# Designing a nanobody against a DUF493 protein

The target is a DUF493 domain-containing protein from Cytophagales: MKEKFNEAAFKERLEAQTSFPTLYPFKFIVPKKSLAELKALFPNRQLVFKDSSKGNYTSVSFQLMVPNSERILEVYRKAATVEGLIAL

The starting nanobody, numbered sequentially rather than by an antibody scheme, is: QVQLVESGGGLVQAGGSLRLSCAASGFTYPISLMRWYRQAPGKEREWVAAILTSDGTPYYADSVKGRFTISRDNAKNTVYLQMNSLKPEDTAVYYCNVQVFPNPYTPTDYWGQGTQVTVSA

This is the structural model for those sequences.
């Protein structure tokens, strides 16, 4: 059972450290079998991929212009639906 | 040496126009985002406009939409803020900010020294 992500605490840290609007760097690690699912969620993004040394996982990154912390949370919520995804 | 040099500030009557410039030099990484902020005496700094360098997409605060235009010289790291229909409430020190990514996951911000804009009634 995974612990729930504490969005309120994360949002508070973002707002303390960030001057909005900002270009925010997202990075996710996914099993290769889940990569197509992740691509489908972000179809209009210029995604950058880097395979793990063993080839079982792929790192996926992109930068997004965001007006506020809530937009960042929305991306994380969307990405969290992908099987086996780790947000960095 | 990284430098941001704002220019174009001054005194102008309400309804007038000014064009601000911010010249960025000495950066070893490509600039990803260029922004303008302003701060009036006794008030918090507020965002005014931004431009993405990748495709030139502009963004504006609601208070300046339709009056201000941000633009960029594609051949230079220079951003402009065309300010039209100026009002006394636009009086502030205007600051240039640029954002770079020394690595894909770590943005770094740089701030200029500011240029004064004063709009008289």
């Amino acid at each position: 059972m995974k612990e729930k992500f504490n969005e309120a605490a994360f949002k508070e840290r973002l707002e303390a450290q960030t001057s909005f609007p900002t270009l925010y760097p997202f990075k996710f690690i996914v099993p290769k079998k889940s990569l197509a699912e992740l691509k489908a969620l972000f179809p209009n993004r210029q995604l950058v991929f880097k395979d793990s040394s063993k080839g079982n996982y792929t790192s996926v990154s992109f930068q997004l212009m965001v007006p506020n912390s809530e937009r960042i949370l929305e991306v994380y919520r969307k990405a969290a639906t992908v099987e086996g995804l780790i947000a960095l | 040496q990284v430098q941001l040099v704002e220019s174009g500030g001054g005194l102008v009557q309400a309804g007038g126009s000014l064009r601000l410039s911010c010249a960025a030099s000495g950066f070893t990484y490509p600039i990803s985002l260029m922004r303008w902020y302003r701060q009036a005496p006794g008030k918090e700094r507020e965002w005014v406009a931004a431009i993405l360098t990748s495709d030139g997409t502009p963004y504006y605060a609601d208070s300046v939409k339709g009056r201000f235009t941000i633009s960029r010289d594609n051949a230079k790291n220079t951003v402009y803020l065309q300010m039209n229909s100026l009002k006394p409430e636009d009086t502030a020190v205007y600051y240039c900010n640029v954002q770079v990514f020394p690595n894909p996951y770590t943005p770094t911000d740089y701030w200029g020294q500011g240029t004064q804009v004063t709009v008289s009634a």

All structures and binding changes described here are computed predictions, not measurements.

## CDR1 and the target segment around T22

Problem: What does L33->Q, in the binder's CDR1 loop, do to the starting design?

Solution: It is predicted to diminish binding. The leucine rests against target T22 and M65, both strand residues, while the glutamine design has no reliable placement on the target. A polar amide is probably a poor partner for the greasy methionine. The starting sequence remains the working design, the best so far.

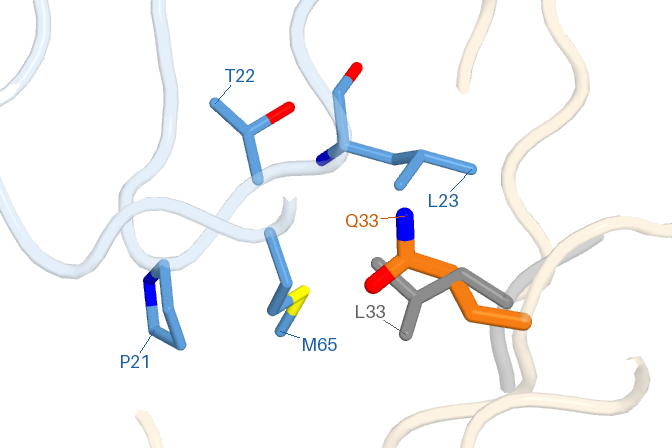
L33->Q laid onto the earlier pose, with the old side chain gray, the new one orange and target P21, T22, L23 and M65 blue. In every panel, a dashed line is a polar contact in that particular model; some don't hold up in repeat predictions, and the text doesn't count them.

Problem: How does an aromatic ring fare at the same position, with L33->Y?

Solution: Predicted binding diminishes. Tyrosine offers more surface than leucine, but no dependable complex emerges. Its long, rigid side chain may not fit where leucine meets target T22 and M65, and L33 stays.

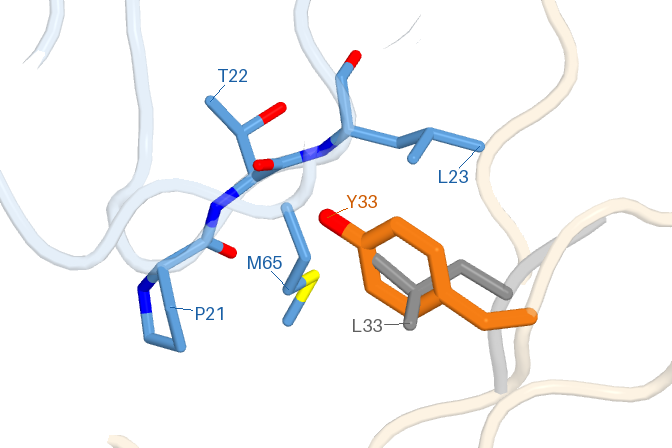
L33->Y overlaid on the earlier pose, beside target P21, T22, L23 and M65.

Problem: What happens with R35->W, also in CDR1?

Solution: This is predicted to diminish binding, so R35 is retained. Arginine hydrogen-bonds to the backbone of target S19 and P21, in a loop. The tryptophan design's placement is uncertain, but a stiff ring with a single donor seems unlikely to replace arginine's flexible reach and multiple donors.

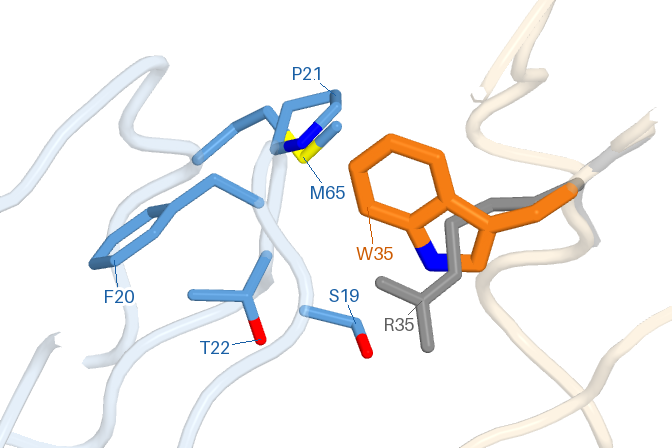
R35->W overlaid on the earlier pose, near target S19, F20, P21 and T22.

## CDR2 and position 105 of CDR3

Problem: Does D55->S, which removes a negative charge from CDR2, change anything?

Solution: It is predicted to boost binding, and S55 enters the working design. Neither aspartate nor serine keeps a steady contact with the target. The gains appear in CDR3, where binder Q99 and D109 form hydrogen bonds to target T18 and binder P107 settles against it. The effect may be indirect, since local contacts do not explain it.

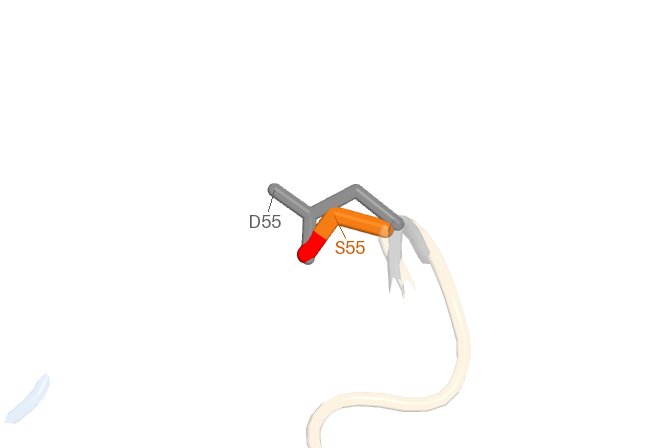
D55->S with the old binder laid onto the new pose and no target residue near enough to draw.

Problem: What comes of shrinking a CDR3 side chain with Y105->T?

Solution: Predicted binding is about the same. Tyrosine lies against target K27 and L88, whereas threonine only grazes target P25. The ring's contacts therefore seem to contribute little. With nothing gained, the working design keeps Y105.

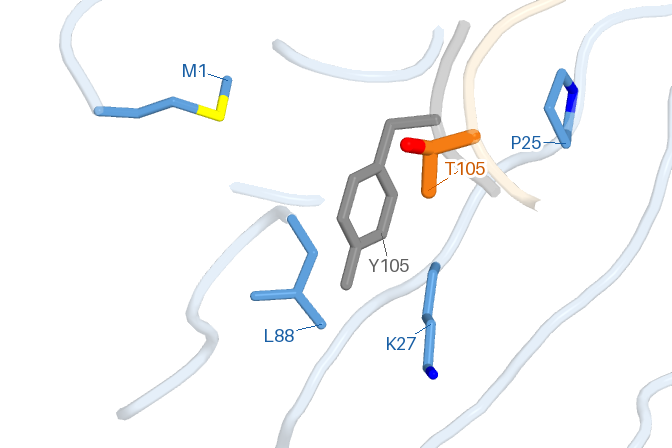
Y105->T among target M1, P25, K27 and L88.

Problem: How does the larger hydrophobic side chain of L52->F affect the interface at CDR2?

Solution: It is predicted to diminish binding sharply. Leucine sits against target L23 and M65, and with phenylalanine the binder cannot be placed with confidence. Both side chains are nonpolar, so the ring's size or shape is the likely difficulty. The substitution is dropped.

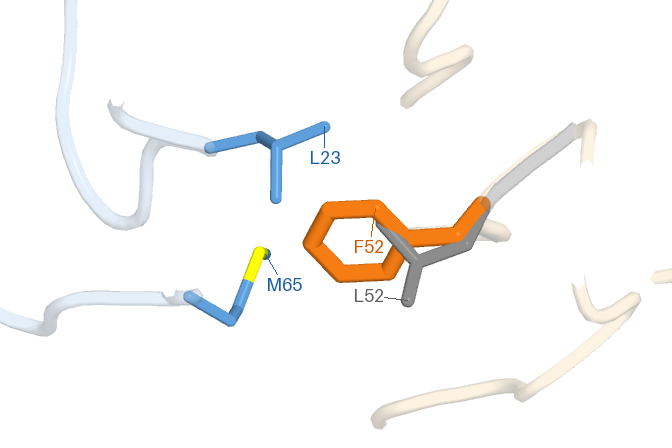
L52->F overlaid on the earlier pose, next to target L23 and M65.

Problem: And what of L52->I, which keeps the size but moves the branch point?

Solution: This one is predicted to boost binding, and I52 is carried forward. Isoleucine keeps the contact with target L23 and gives up the one with target M65, so the contacts alone do not account for the gain. Branching nearer the backbone may hold the side chain in a more comfortable fit.

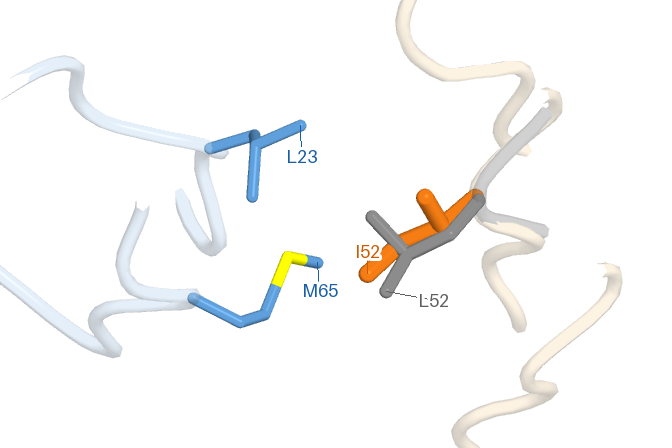
L52->I next to target L23 and M65.

## CDR3 beside target S19 and K27

Problem: What is the effect of D109->T in CDR3?

Solution: Modelled binding diminishes, and D109 stays. Aspartate touches and hydrogen-bonds to target T18, and also bonds to the backbone of target S19. Threonine makes no lasting contact, which suggests that the carboxylate matters. Binder R35 and Q99 lose their bonds to target T18 too, and binder I52 leaves target L23, although Q99 gains a bond to that leucine's backbone.

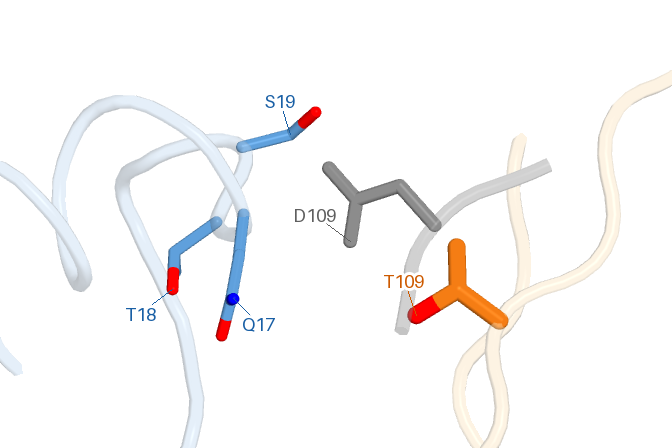
D109->T facing target Q17, T18 and S19.

Problem: What does lengthening the same side chain with D109->E do?

Solution: It boosts predicted binding, and E109 joins the working design. Glutamate keeps the backbone hydrogen bond to target S19 and trades the target T18 contacts for a bond to the serine's side chain.

Elsewhere, the gains and losses match those seen with threonine. Because the same rearrangement accompanies opposite outcomes, the difference probably lies at position 109 itself, where a longer acid can engage both parts of the serine.

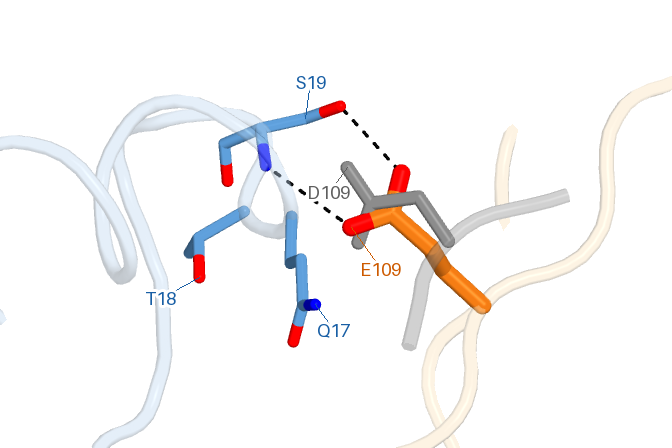
D109->E facing target Q17, T18 and S19.

Problem: With I52 and E109 now in the binder, how does Y105->T fare?

Solution: Computed binding is essentially unchanged. In this working design, tyrosine both touches and hydrogen-bonds to target K27. Threonine keeps the touch without the bond, while binder E109 gains packing against target S19. The ring again looks dispensable, but replacing it brings no advantage, so Y105 remains.

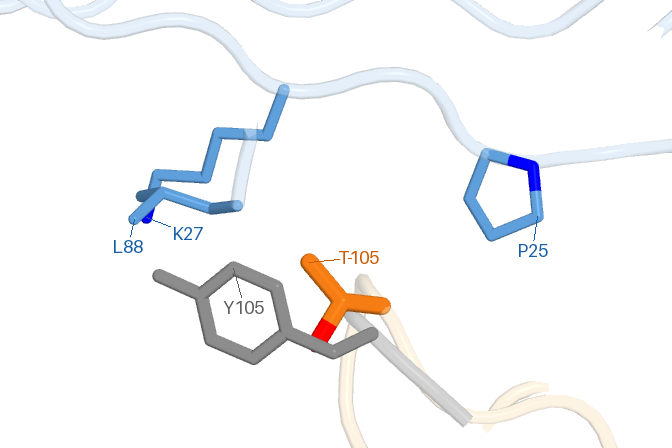
Y105->T near target P25, K27 and L88.

## CDR1 against target P21 and M65

Problem: What follows from putting proline into CDR1 with L33->P?

Solution: Predicted binding is greatly diminished. Leucine's packing against target T22 and M65 gives way to a complex too uncertain to interpret. Proline has less reach, restricts the backbone and lacks an amide hydrogen, any of which could unsettle this site. L33 is kept.

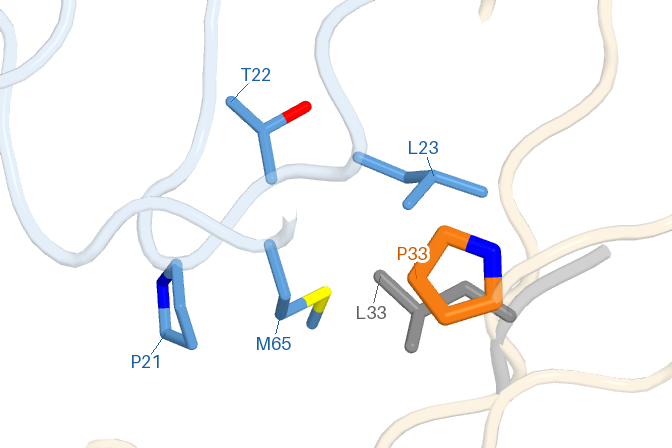
L33->P with target P21, T22, L23 and M65.

Problem: How does L33->Y behave in the current working design?

Solution: It is predicted to diminish binding severely and is set aside. As before, leucine contacts target T22 and M65, and tyrosine yields no trustworthy arrangement. The substitutions adopted in the other loops have apparently made no room for this ring.

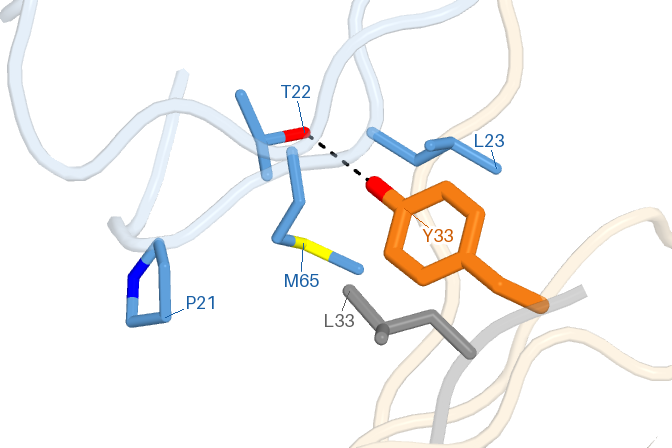
L33->Y laid onto the working design's pose, with target P21, T22, L23 and M65.

Problem: What about R35->M, a long, flexible side chain without a charge?

Solution: Expected binding diminishes steeply, so R35 stays. Methionine cannot donate the hydrogen bonds that arginine makes to the backbone of target S19 and P21, and the design finds no convincing position. Together with the tryptophan result, this suggests that the site needs well-placed donors, beyond bulk or flexibility.

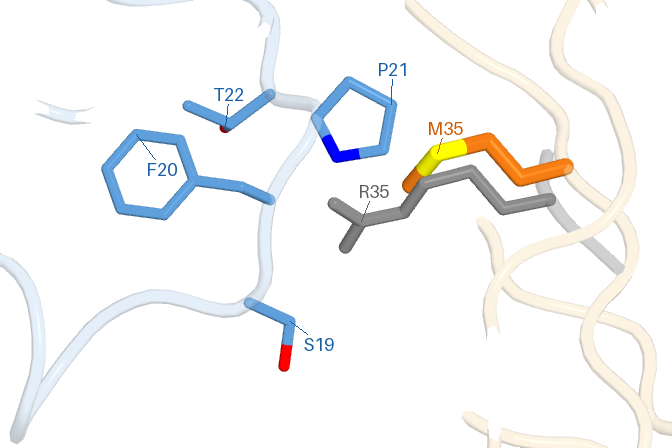
R35->M overlaid on the earlier pose, beside target S19, F20, P21 and T22.

## The three loops along the target's loop and strands

Problem: What happens when E109->N puts an amide in place of the CDR3 acid?

Solution: The substitution is predicted to diminish binding greatly. Glutamate bonds to the backbone and side chain of target S19, while the shorter, neutral asparagine holds no stable contact. Both acids tried here engage the target and neither neutral residue does, which points to the carboxylate as a strong hydrogen-bond acceptor. E109 is retained.

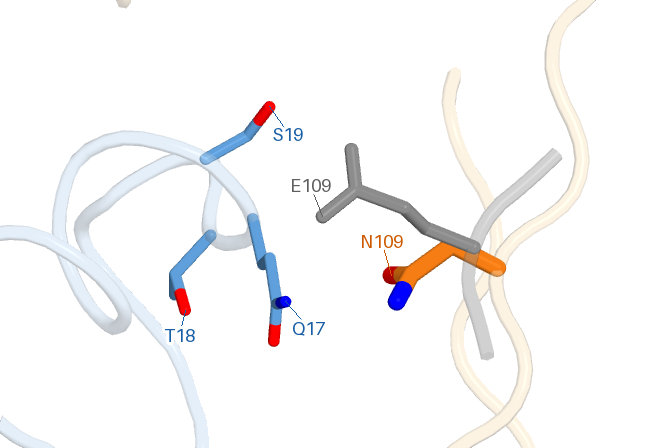
E109->N facing target Q17, T18 and S19.

Problem: How does the design respond to P107->T, nearby in CDR3?

Solution: Predicted binding gets a boost, and T107 becomes part of the working design. Threonine rests on target P25 just as proline does. The new packing is elsewhere, with binder I52 against target L23 and binder E109 against target S19. Releasing proline's backbone constraint may let the binder seat itself more closely.

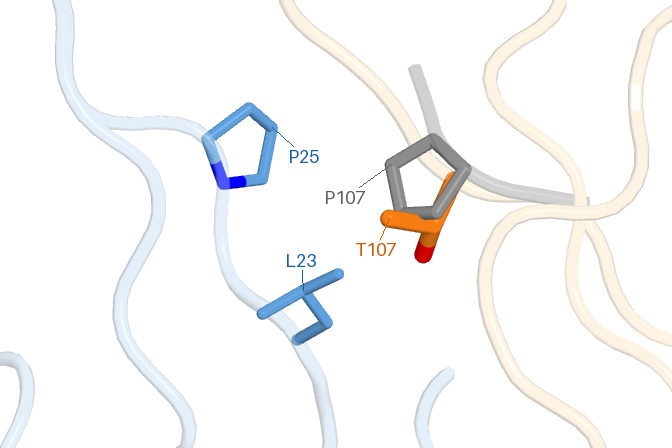
P107->T alongside target L23 and P25.

Problem: What does L33->F, a ring without tyrosine's hydroxyl, do in CDR1?

Solution: It strongly diminishes modelled binding, and L33 stays. Phenylalanine keeps leucine's contacts with target T22 and M65 and adds target L23, while binder Y105 gains a hydrogen bond to target K27. However, binder I52, T107 and E109 lose their packing against target L23, P25 and S19, respectively. The ring seems to win a local contact at the expense of the wider fit.

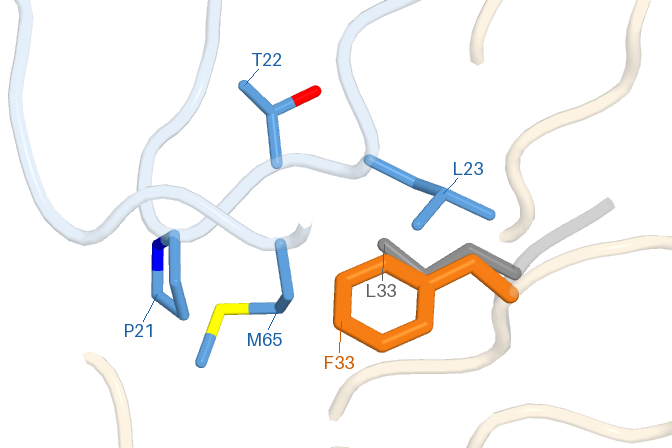
L33->F among target P21, T22, L23 and M65.

Problem: Does removing a methyl group from CDR2 with T57->S matter?

Solution: Predicted binding holds about level. Neither threonine nor serine contacts the target consistently, and both are small hydroxyl-bearing residues, so there is probably little to disturb. The working design keeps T57.

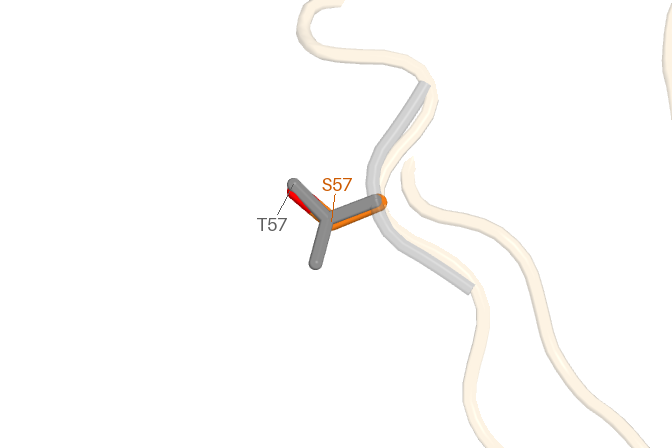
T57->S, with no target residue close enough to show.

Problem: What results from F101->T in CDR3?

Solution: It is predicted to diminish binding, so F101 remains. Phenylalanine spreads across target L23, P25 and Q63, whereas threonine only brushes the glutamine. Binder R35 gains packing against target S19 and binder Y105 a hydrogen bond to target K27, but these apparently cannot make up for the ring's broad nonpolar face.

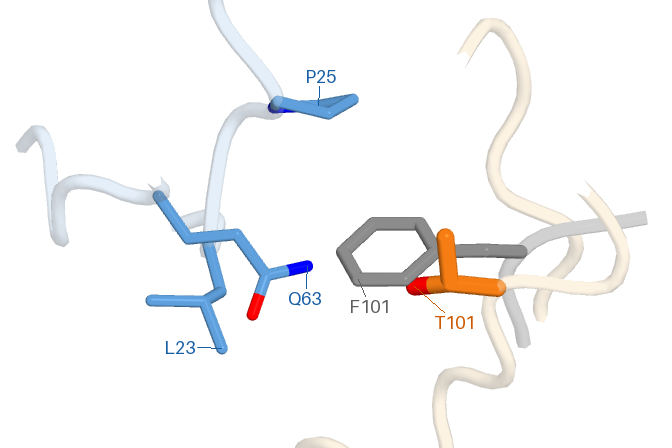
F101->T beside target L23, P25 and Q63.

## What this target wants from a binder

The best design overall carries D55->S + L52->I + P107->T + D109->E. Together these are predicted to boost binding greatly over the start, with moderate confidence in the modelled interface.

Its sequence is: QVQLVESGGGLVQAGGSLRLSCAASGFTYPISLMRWYRQAPGKEREWVAAIITSSGTPYYADSVKGRFTISRDNAKNTVYLQMNSLKPEDTAVYYCNVQVFPNPYTTTEYWGQGTQVTVSA

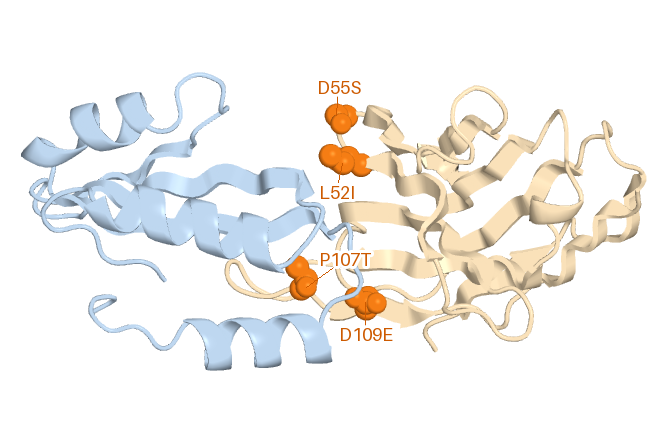
The whole final complex, with the target pale blue, the binder pale orange and the side chains that differ from the start as orange spheres.

On the target's strands, the predictions favor nonpolar side chains of closely matched size. At binder position 33, leucine against target T22 and M65 outperforms glutamine, proline and both aromatics tried. Position 52 does best with isoleucine against target L23 and poorly with phenylalanine. Position 101, in contrast, favors its aromatic ring over a small polar residue.

At the target loop around S19, they favor charged hydrogen-bond partners: arginine at binder position 35 for the backbone, and an acid at 109, preferably glutamate, for the serine. Every neutral replacement tried at these positions diminishes predicted binding.

Binder Y37 and Q99 add hydrogen bonds, while binder W47 and Y59 cover target P21 and M65, though none of these is tested by substitution. Serine at binder position 55 and threonine at 107 are favored, perhaps indirectly, and positions 57 and 105 tolerate the smaller residues tried. Above all, the predictions favor keeping R35, F101 and E109 in the binder and avoiding aromatic bulk at 33 and 52.